Reading a minibinder interface on a TfoX N-terminal domain

The binder covers a mostly helical, acidic surface of a TfoX N-terminal domain-containing protein from Rhodobacterales. Near the start of the target chain, aromatic rings lie among carboxylates, and a later helical stretch adds more negative charge.

Target sequence: MATDPGFLEFAHDLFAPLGPITTKRLFGGTGLYVGDAMFAAIINDIIYMKADGALIDAYQGEGSEPFSYGSKTGTRVIPGLTSLPEAALDDPEEALTWARKSLICAEETAARKRAKAR

Starting binder, 71 residues: MSPEEEALRIMRELLESGRVPVRLSGYATHLALKEIARRHPELTPAQIEAIGKALLEAGKTYRAEVYRRLQ

A model of the two together, with the target as the first chain:
């Protein structure tokens, strides 16, 4: 399912202060990147944020829910890709605060991938 | 009607019709702003920003009202 262009533009504008954002098509959605770090993804018009460790718990405390999908072996839950809190969708400063934290996680992931690929 | 009042009307229609879910009131603000900017090319960036802030506050108020009614 292709991401709605209007919703993609909304998400891009919401996170624009992070720096130059590029997008890549994913199966089922669109990934949002700063450099090679995917800090967010849009799937079914839901903005999911990259998170790990304590950041997952912080997101959950504000009502965020992880992305999940069906596979041949049952439902898969991706804890490290969790929805942007509803309150942040109406609060650009709050959204940006979350996104900066998610970008740090995404940059750490990208660095590990670069080190492994050597 | 002022561009701000016009933008508020557009946003409310998007939300009340269900075309944009109430949980996405910020997206409704975004859509209303783009439409107002298209209709009123004379608006300055400062005027657009002020309208946007008014829309965000109105959208949050509407969402809170909808959620309260679901009690």
């Amino acid at each position: 399912m292709a991401t709605d262009p209007g919703f993609l533009e909304f998400a891009h504008d919401l996170f624009a202060p992070l720096g130059p954002i590029t997008t890549k098509r994913l199966f089922g959605g669109t990934g949002l990147y700063v450099g090679d770090a995917m800090f967010a993804a849009i799937i079914n018009d839901i903005i999911y944020m990259k998170a790990d460790g304590a950041l997952i718990d912080a997101y959950q405390g504000e009502g965020s829910e992880p992305f999940s999908y069906g596979s041949k072996t049952g439902t898969r839950v991706i804890p490290g890709l969790t929805s942007l809190p509803e309150a942040a969708l109406d609060d650009p400063e709050e959204a940006l605060t979350w996104a900066r934290k998610s970008l740090i996680c995404a940059e750490e992931t990208a660095a590990r991938k670069r080190a492994k690929a050597r | 009607m002022s561009p701000e009042e016009e933008a508020l009307r557009i946003m409310r229609e998007l939300l009340e019709s269900g075309r944009v879910p109430v949980r996405l009131s910020g997206y409704a603000t975004h859509l209303a702003l783009k439409e107002i900017a298209r209709r009123h090319p004379e608006l300055t960036p400062a005027q657009i920003e002020a309208i946007g802030k008014a829309l965000l506050e109105a959208g949050k108020t509407y969402r809170a009202e909808v959620y309260r009614r679901l009690q």

All structures and outcomes here are computed, and none has been tested by experiment.

Initially, the binder's second helix lays Y27, H30 and K34 against the target's early residues, from D4 to F10. Its third helix brings R63 and Y67 to the target's D90 and E86. Mutations always refer to the binder, and each variant is compared with the parent, the best design so far.

Problem: What does Y27F+H30I, both in the second helix, do to the starting design?

Solution: It brings a large predicted loss, with no reliable binding pose. In the parent, Y27 hydrogen-bonds to the target's D4 and F7 backbone, while H30 rests against E9 and F10. Both replacements remove polar groups, which may matter beside carboxylates.

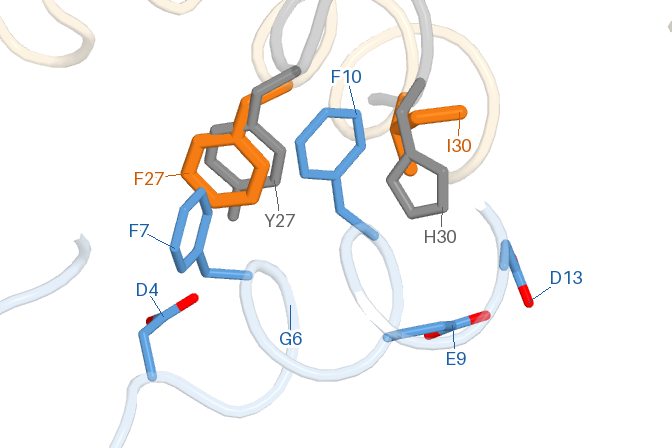
Y27F+H30I near target D4, F7, E9 and F10, with old side chains gray, new ones orange and target residues blue. In every panel, a dashed line is a polar contact in that particular model; the description keeps to bonds found in a majority of the models.

Problem: How does L24I+R63N, in the loop before the second helix and in the third helix, fare?

Solution: The modelled interface deteriorates sharply, and the binder's placement becomes uncertain. Isoleucine reshapes the side chain touching target F7, and short, neutral asparagine cannot reproduce R63's salt bridge with target D90.

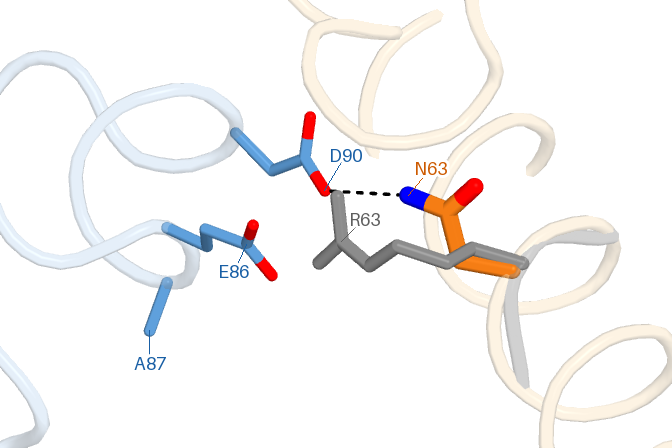
R63N beside target E86, A87 and D90.

Problem: What follows from R23N+Y27N, which puts asparagine in that loop and in the second helix?

Solution: The pair is predicted to be very harmful, leaving no trustworthy pose. R23 lay against target E86, and Y27's ring covered target G6, F7 and F10. Asparagine can hydrogen-bond, but probably lacks the reach and surface for either role.

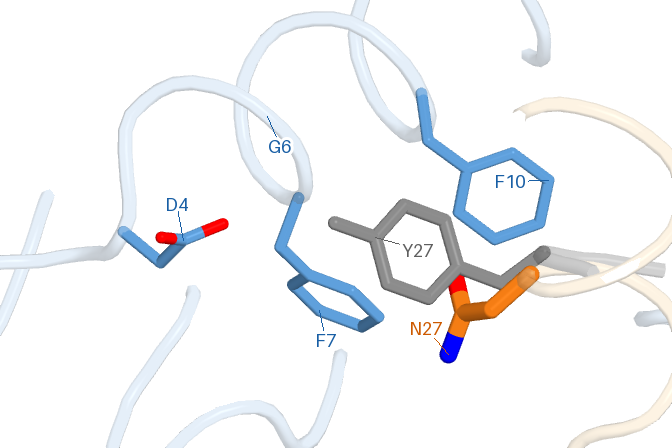
Y27N, overlaid on the parent's pose, near target D4, G6, F7 and F10.

Problem: What happens with S25N+R63M, one mutation in each contacting helix?

Solution: A large predicted loss follows, without a settled pose. Both original residues engage target D90, S25 by a hydrogen bond and R63 by a salt bridge. Asparagine adds bulk, while methionine keeps much of arginine's length but none of its charge.

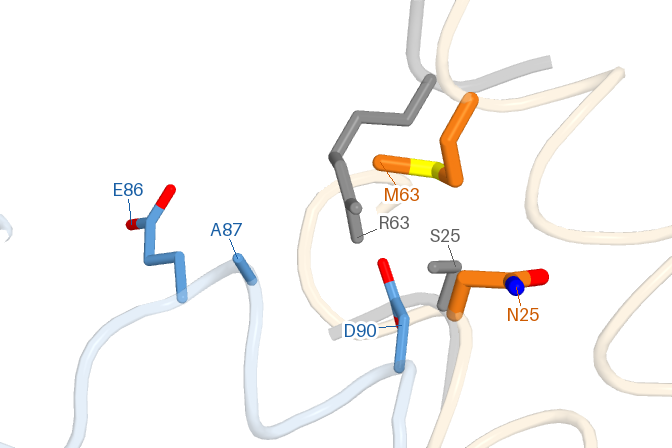
S25N+R63M beside target E86, A87 and D90.

Problem: How does the design respond to R23E+Y67F, in the loop and late in the third helix?

Solution: Its modelled interface deteriorates badly, and no dependable pose emerges. Both positions face target E86. Glutamate plausibly repels it, and phenylalanine lacks the hydroxyl with which Y67 bonded to it.

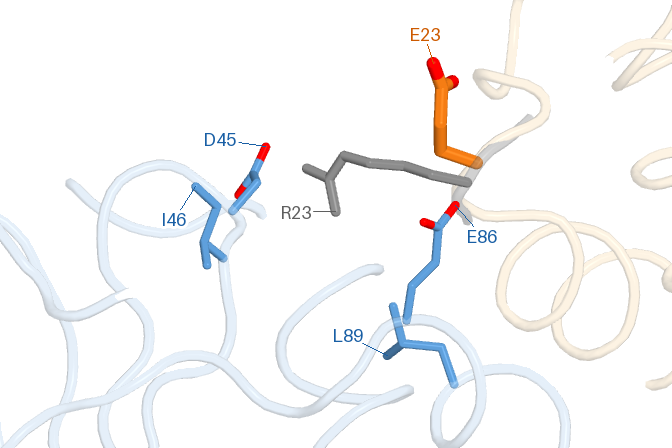
R23E near target D45, I46, E86 and L89.

Problem: What about S25N+R63H, with histidine in the third helix?

Solution: This is predicted to be strongly harmful, with the docking unresolved. Histidine is shorter than arginine and mostly neutral, so it is an unlikely salt-bridge partner for target D90. Since S25N recurs here, it could also underlie both losses.

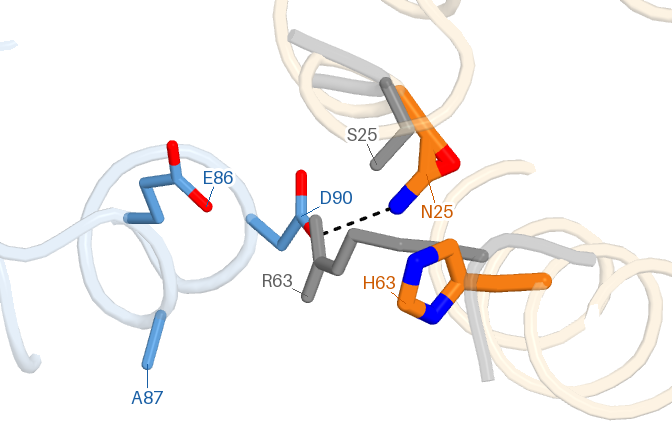
S25N+R63H beside target E86, A87 and D90.

Problem: Where does R23Q+L56S, in the loop and third helix, leave the design?

Solution: The predicted loss is large, and the pose is unreliable. Glutamine removes the positive charge next to target E86, and serine offers little of the nonpolar surface that L56 set against target D90 and P92.

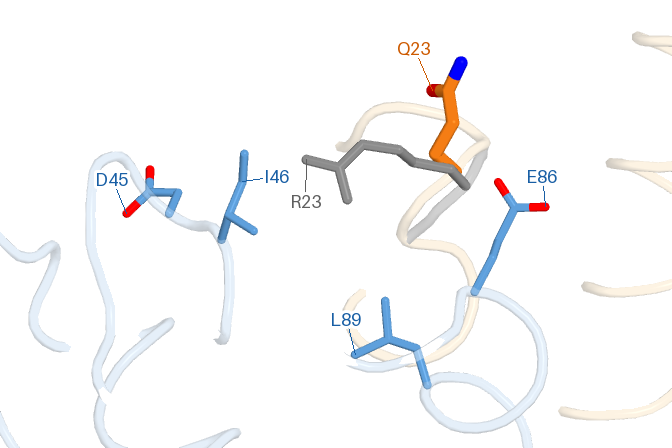
R23Q near target D45, I46, E86 and L89.

Problem: What is the effect of Y27L+R63Y, which removes one tyrosine and introduces another?

Solution: The modelled interface deteriorates severely, with no credible placement. Leucine stays hydrophobic beside target F7 and F10 but has neither ring nor hydroxyl. Tyrosine at 63 cannot supply a charge for target D90.

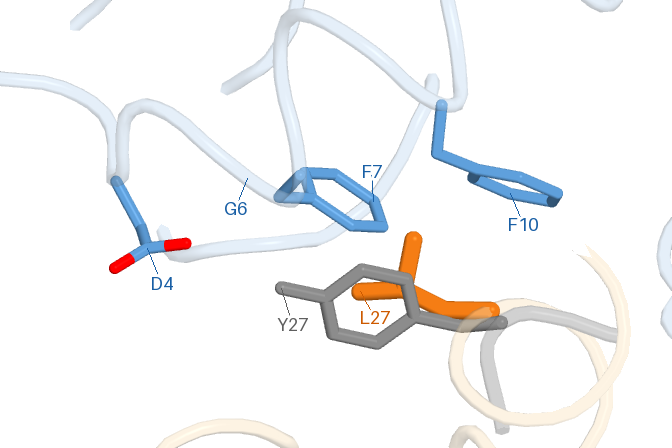
Y27L near target D4, G6, F7 and F10.

Problem: How does Y27A+R63M, spanning the second and third helices, compare with the parent?

Solution: It gives a large predicted loss and no stable answer for how the chains meet. Alanine strips away the ring covering target F7 and F10, and methionine forfeits the bridge to target D90, probably weakening both patches together.

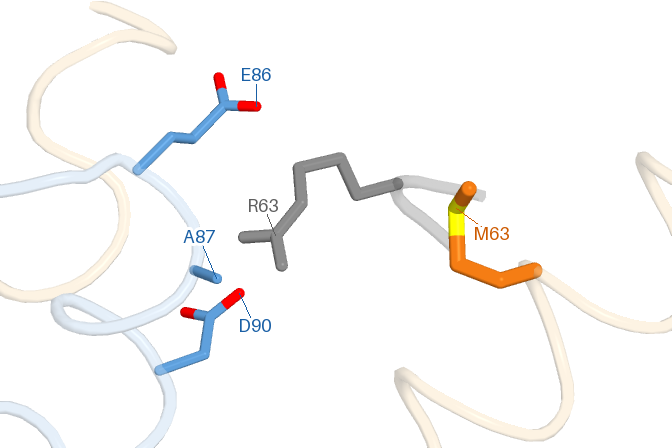
R63M, overlaid on the parent's pose, near target E86, A87 and D90.

Problem: What comes of L56I+R63Y, both in the third helix?

Solution: The combination is predicted to be very harmful, and its pose is in doubt. Isoleucine preserves the hydrophobic character facing target D90 and P92, though it suits helices less well. Losing R63's charge is a likely contributor, but is not isolated.

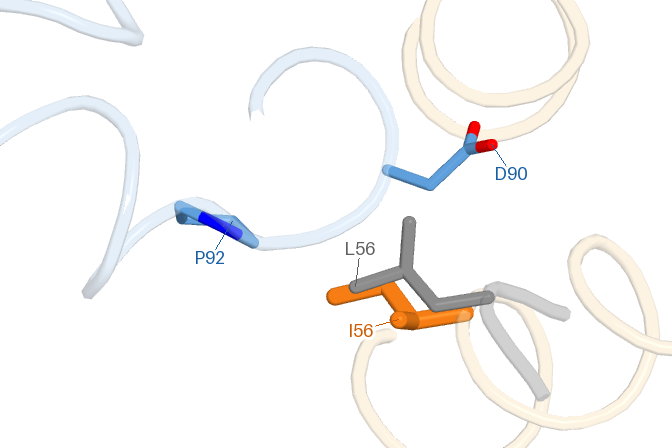
L56I beside target D90 and P92.

Problem: What does K34H+R63Q, in the second and third helices, change?

Solution: The modelled interface deteriorates greatly, with no convincing pose. The parent pairs K34 with target E9 and R63 with target D90. Shorter, largely uncharged replacements presumably sacrifice both salt bridges.

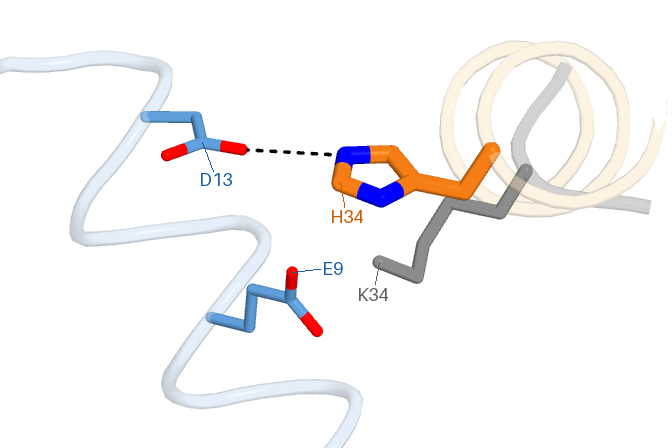
K34H beside target E9 and D13.

Problem: How does L24N+H30W, in the loop and second helix, turn out?

Solution: It yields a predicted gain and becomes the parent. N24 still touches target F7 and adds a hydrogen bond to the target's D45 backbone. W30 keeps histidine's contacts with target E9 and F10 and also hydrogen-bonds to D13. Tryptophan's broad ring and NH donor seem suited to this aromatic, acidic patch, though the mutations share the credit.

Elsewhere, R23 reaches target I46 and R63 adds a salt bridge to target E86. K34 no longer nestles against target E9, and L56 leaves target P92.

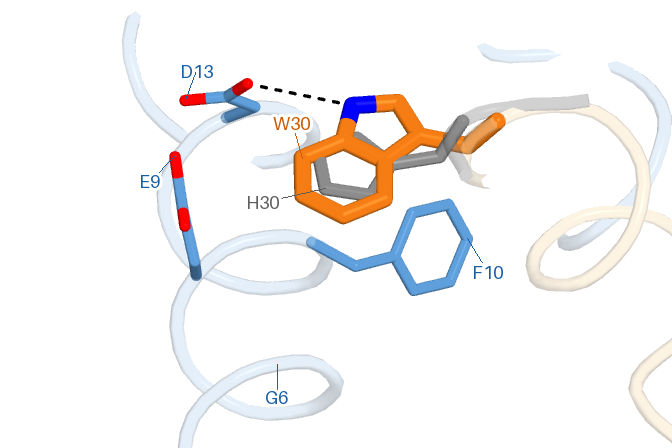
H30W near target G6, E9, F10 and D13.

Problem: What does R23H+Y67T, in the loop and third helix, do to this parent?

Solution: It causes a large predicted loss. H23 still meets target E86 but misses I46, and T67, apparently too short, gives up tyrosine's hydrogen bond and close contact with E86. N24 also loses target F7 and D45, while L56 regains target P92.

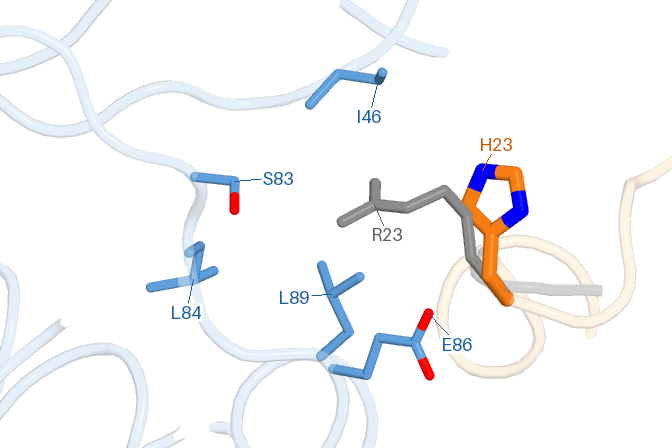
R23H near target I46, E86 and L89.

Problem: What happens when R23K+K60R swaps basic residues in the loop and third helix?

Solution: The swap is predicted to be harmful, though less drastically. R60 adds a hydrogen bond to the target's D90 backbone, but K23 keeps only target E86, losing I46, and N24 leaves target F7. With charge unchanged, side-chain shape appears to matter too.

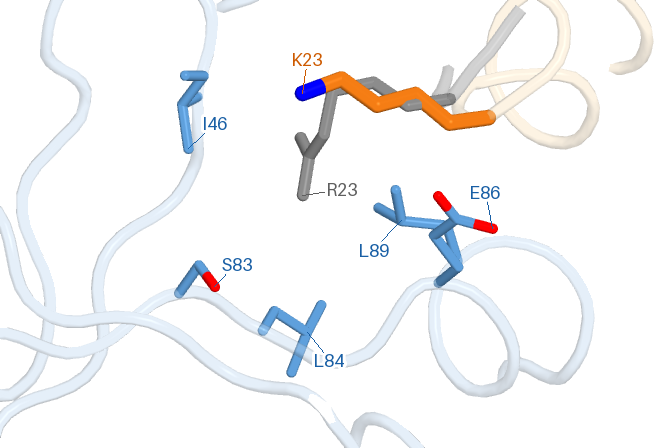
R23K near target I46, E86 and L89.

Problem: How does R23D+Y27F, in the loop and second helix, perform?

Solution: The modelled interface deteriorates steeply, and the pose cannot be trusted. Aspartate puts negative charge where arginine met target E86 and I46. Phenylalanine lacks the hydroxyl for bonding to target D4 and the F7 backbone.

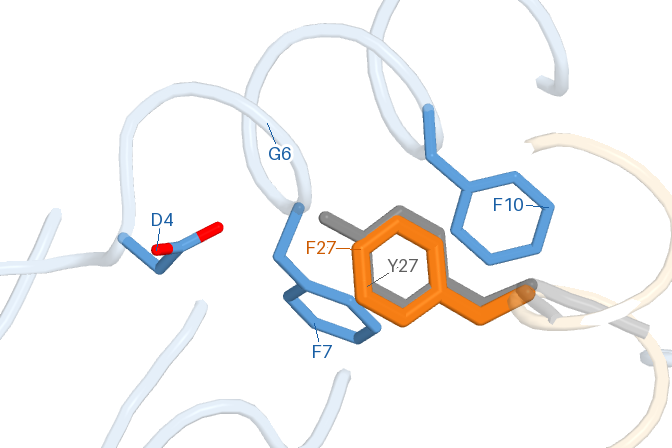
Y27F near target D4, G6, F7 and F10.

Problem: What results from S25I+R63Y, in the second and third helices?

Solution: Another large predicted loss results, with the placement undetermined. R63 now bridges both E86 and D90 on the target, which neutral tyrosine cannot do. Isoleucine removes S25's hydrogen bond to D90 and may crowd that residue.

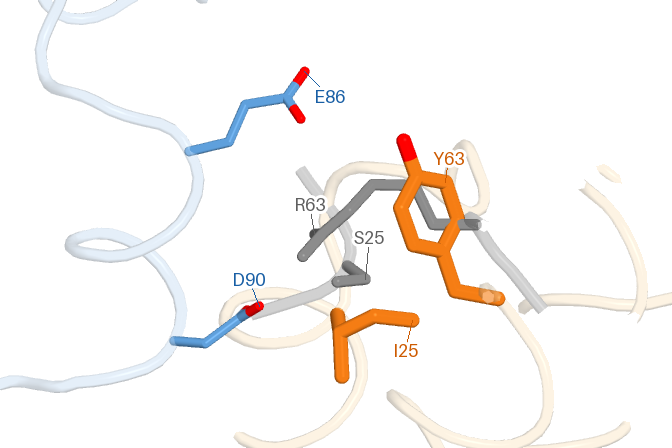
S25I+R63Y beside target E86 and D90.

Problem: What does S25A+L55A, placing alanine in each of these helices, do?

Solution: The modelled interface improves greatly, and this variant becomes the parent. The contacts do not explain why. A25 only grazes target D90, position 55 has no lasting target contact before or after, and the binder's loop lets go of target F7, D45 and I46. Alanine may favor the helices or their fit together, but neither mutation is tested alone. The serine's hydrogen bond appears dispensable here.

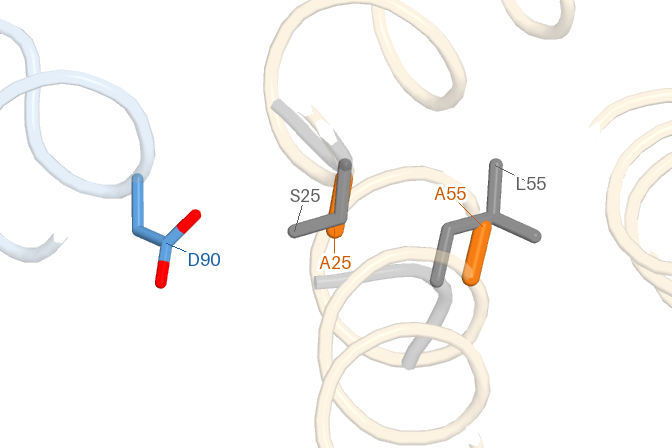
S25A+L55A with target D90.

Problem: What is the outcome of Y27F+Y67I, replacing a tyrosine in each helix?

Solution: It is predicted to be strongly harmful. F27 still covers target G6, F7 and F10 but loses the hydrogen bonds to D4 and the F7 backbone. I67 makes no consistent contact, and R23 also leaves target E86. Hydrophobic bulk alone seems insufficient to replace these tyrosines.

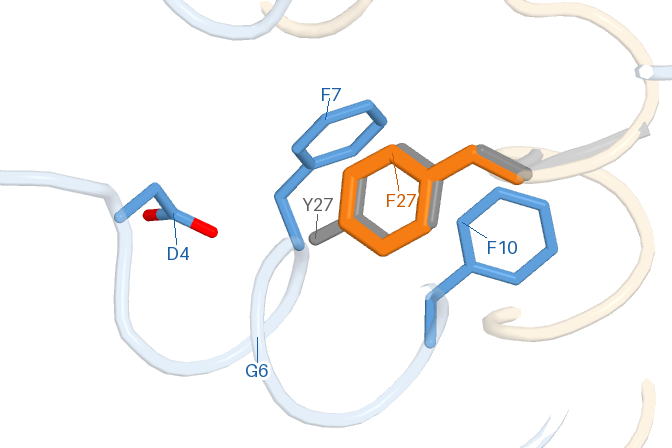
Y27F with target D4, G6, F7 and F10.

Problem: How does L56P+K60R, both in the third helix, fare?

Solution: The predicted loss is large despite added contacts. P56 still touches target D90, R60 forms a salt bridge there where lysine only brushed it, and the loop regains target F7, D45 and I46. R63 lies less snugly against target E86. Proline lacks a backbone NH and may distort the helix, although K60R has now appeared in two losing variants.

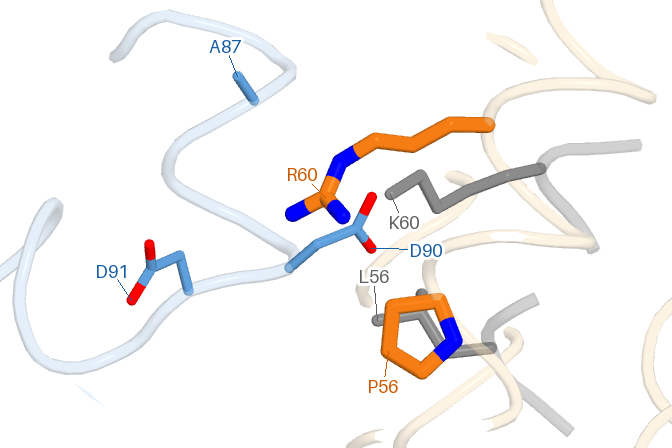
L56P+K60R near target A87, D90 and D91.

The best design overall carries L24N+S25A+H30W+L55A. It is a large predicted gain over the start, and its interface is modelled with confidence.

Final binder: MSPEEEALRIMRELLESGRVPVRNAGYATWLALKEIARRHPELTPAQIEAIGKAALEAGKTYRAEVYRRLQ

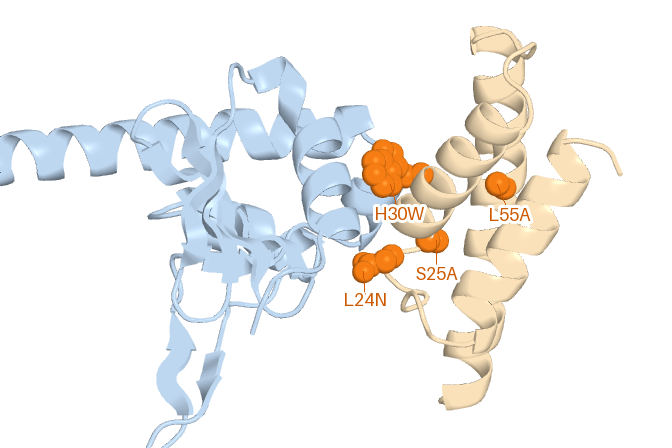
The whole final complex, with the target pale blue, the binder pale orange and side chains that differ from the start as orange spheres.

The predictions favor aromatic hydrogen-bond donors on the target's early patch: binder Y27 over G6, F7 and F10 with its hydroxyl at D4, and W30 across E9, F10 and D13. Binder K34 supplies a positive partner for E9. On the later patch, they favor long basic side chains, with binder R63 bridging E86 and D90 and R23 beside E86. Binder Y67 adds a hydrogen bond to E86, and L56 provides nonpolar contact with D90.

Alanine suits binder positions 25 and 55 in combination, whereas larger residues at 25 appear only in losing variants. The predictions argue against acidic residues at 23, loss of charge at 63, removal of either tyrosine hydroxyl and proline in the third helix. Because every variant pairs mutations, these preferences remain inferences, and extra contacts alone do not ensure a predicted gain.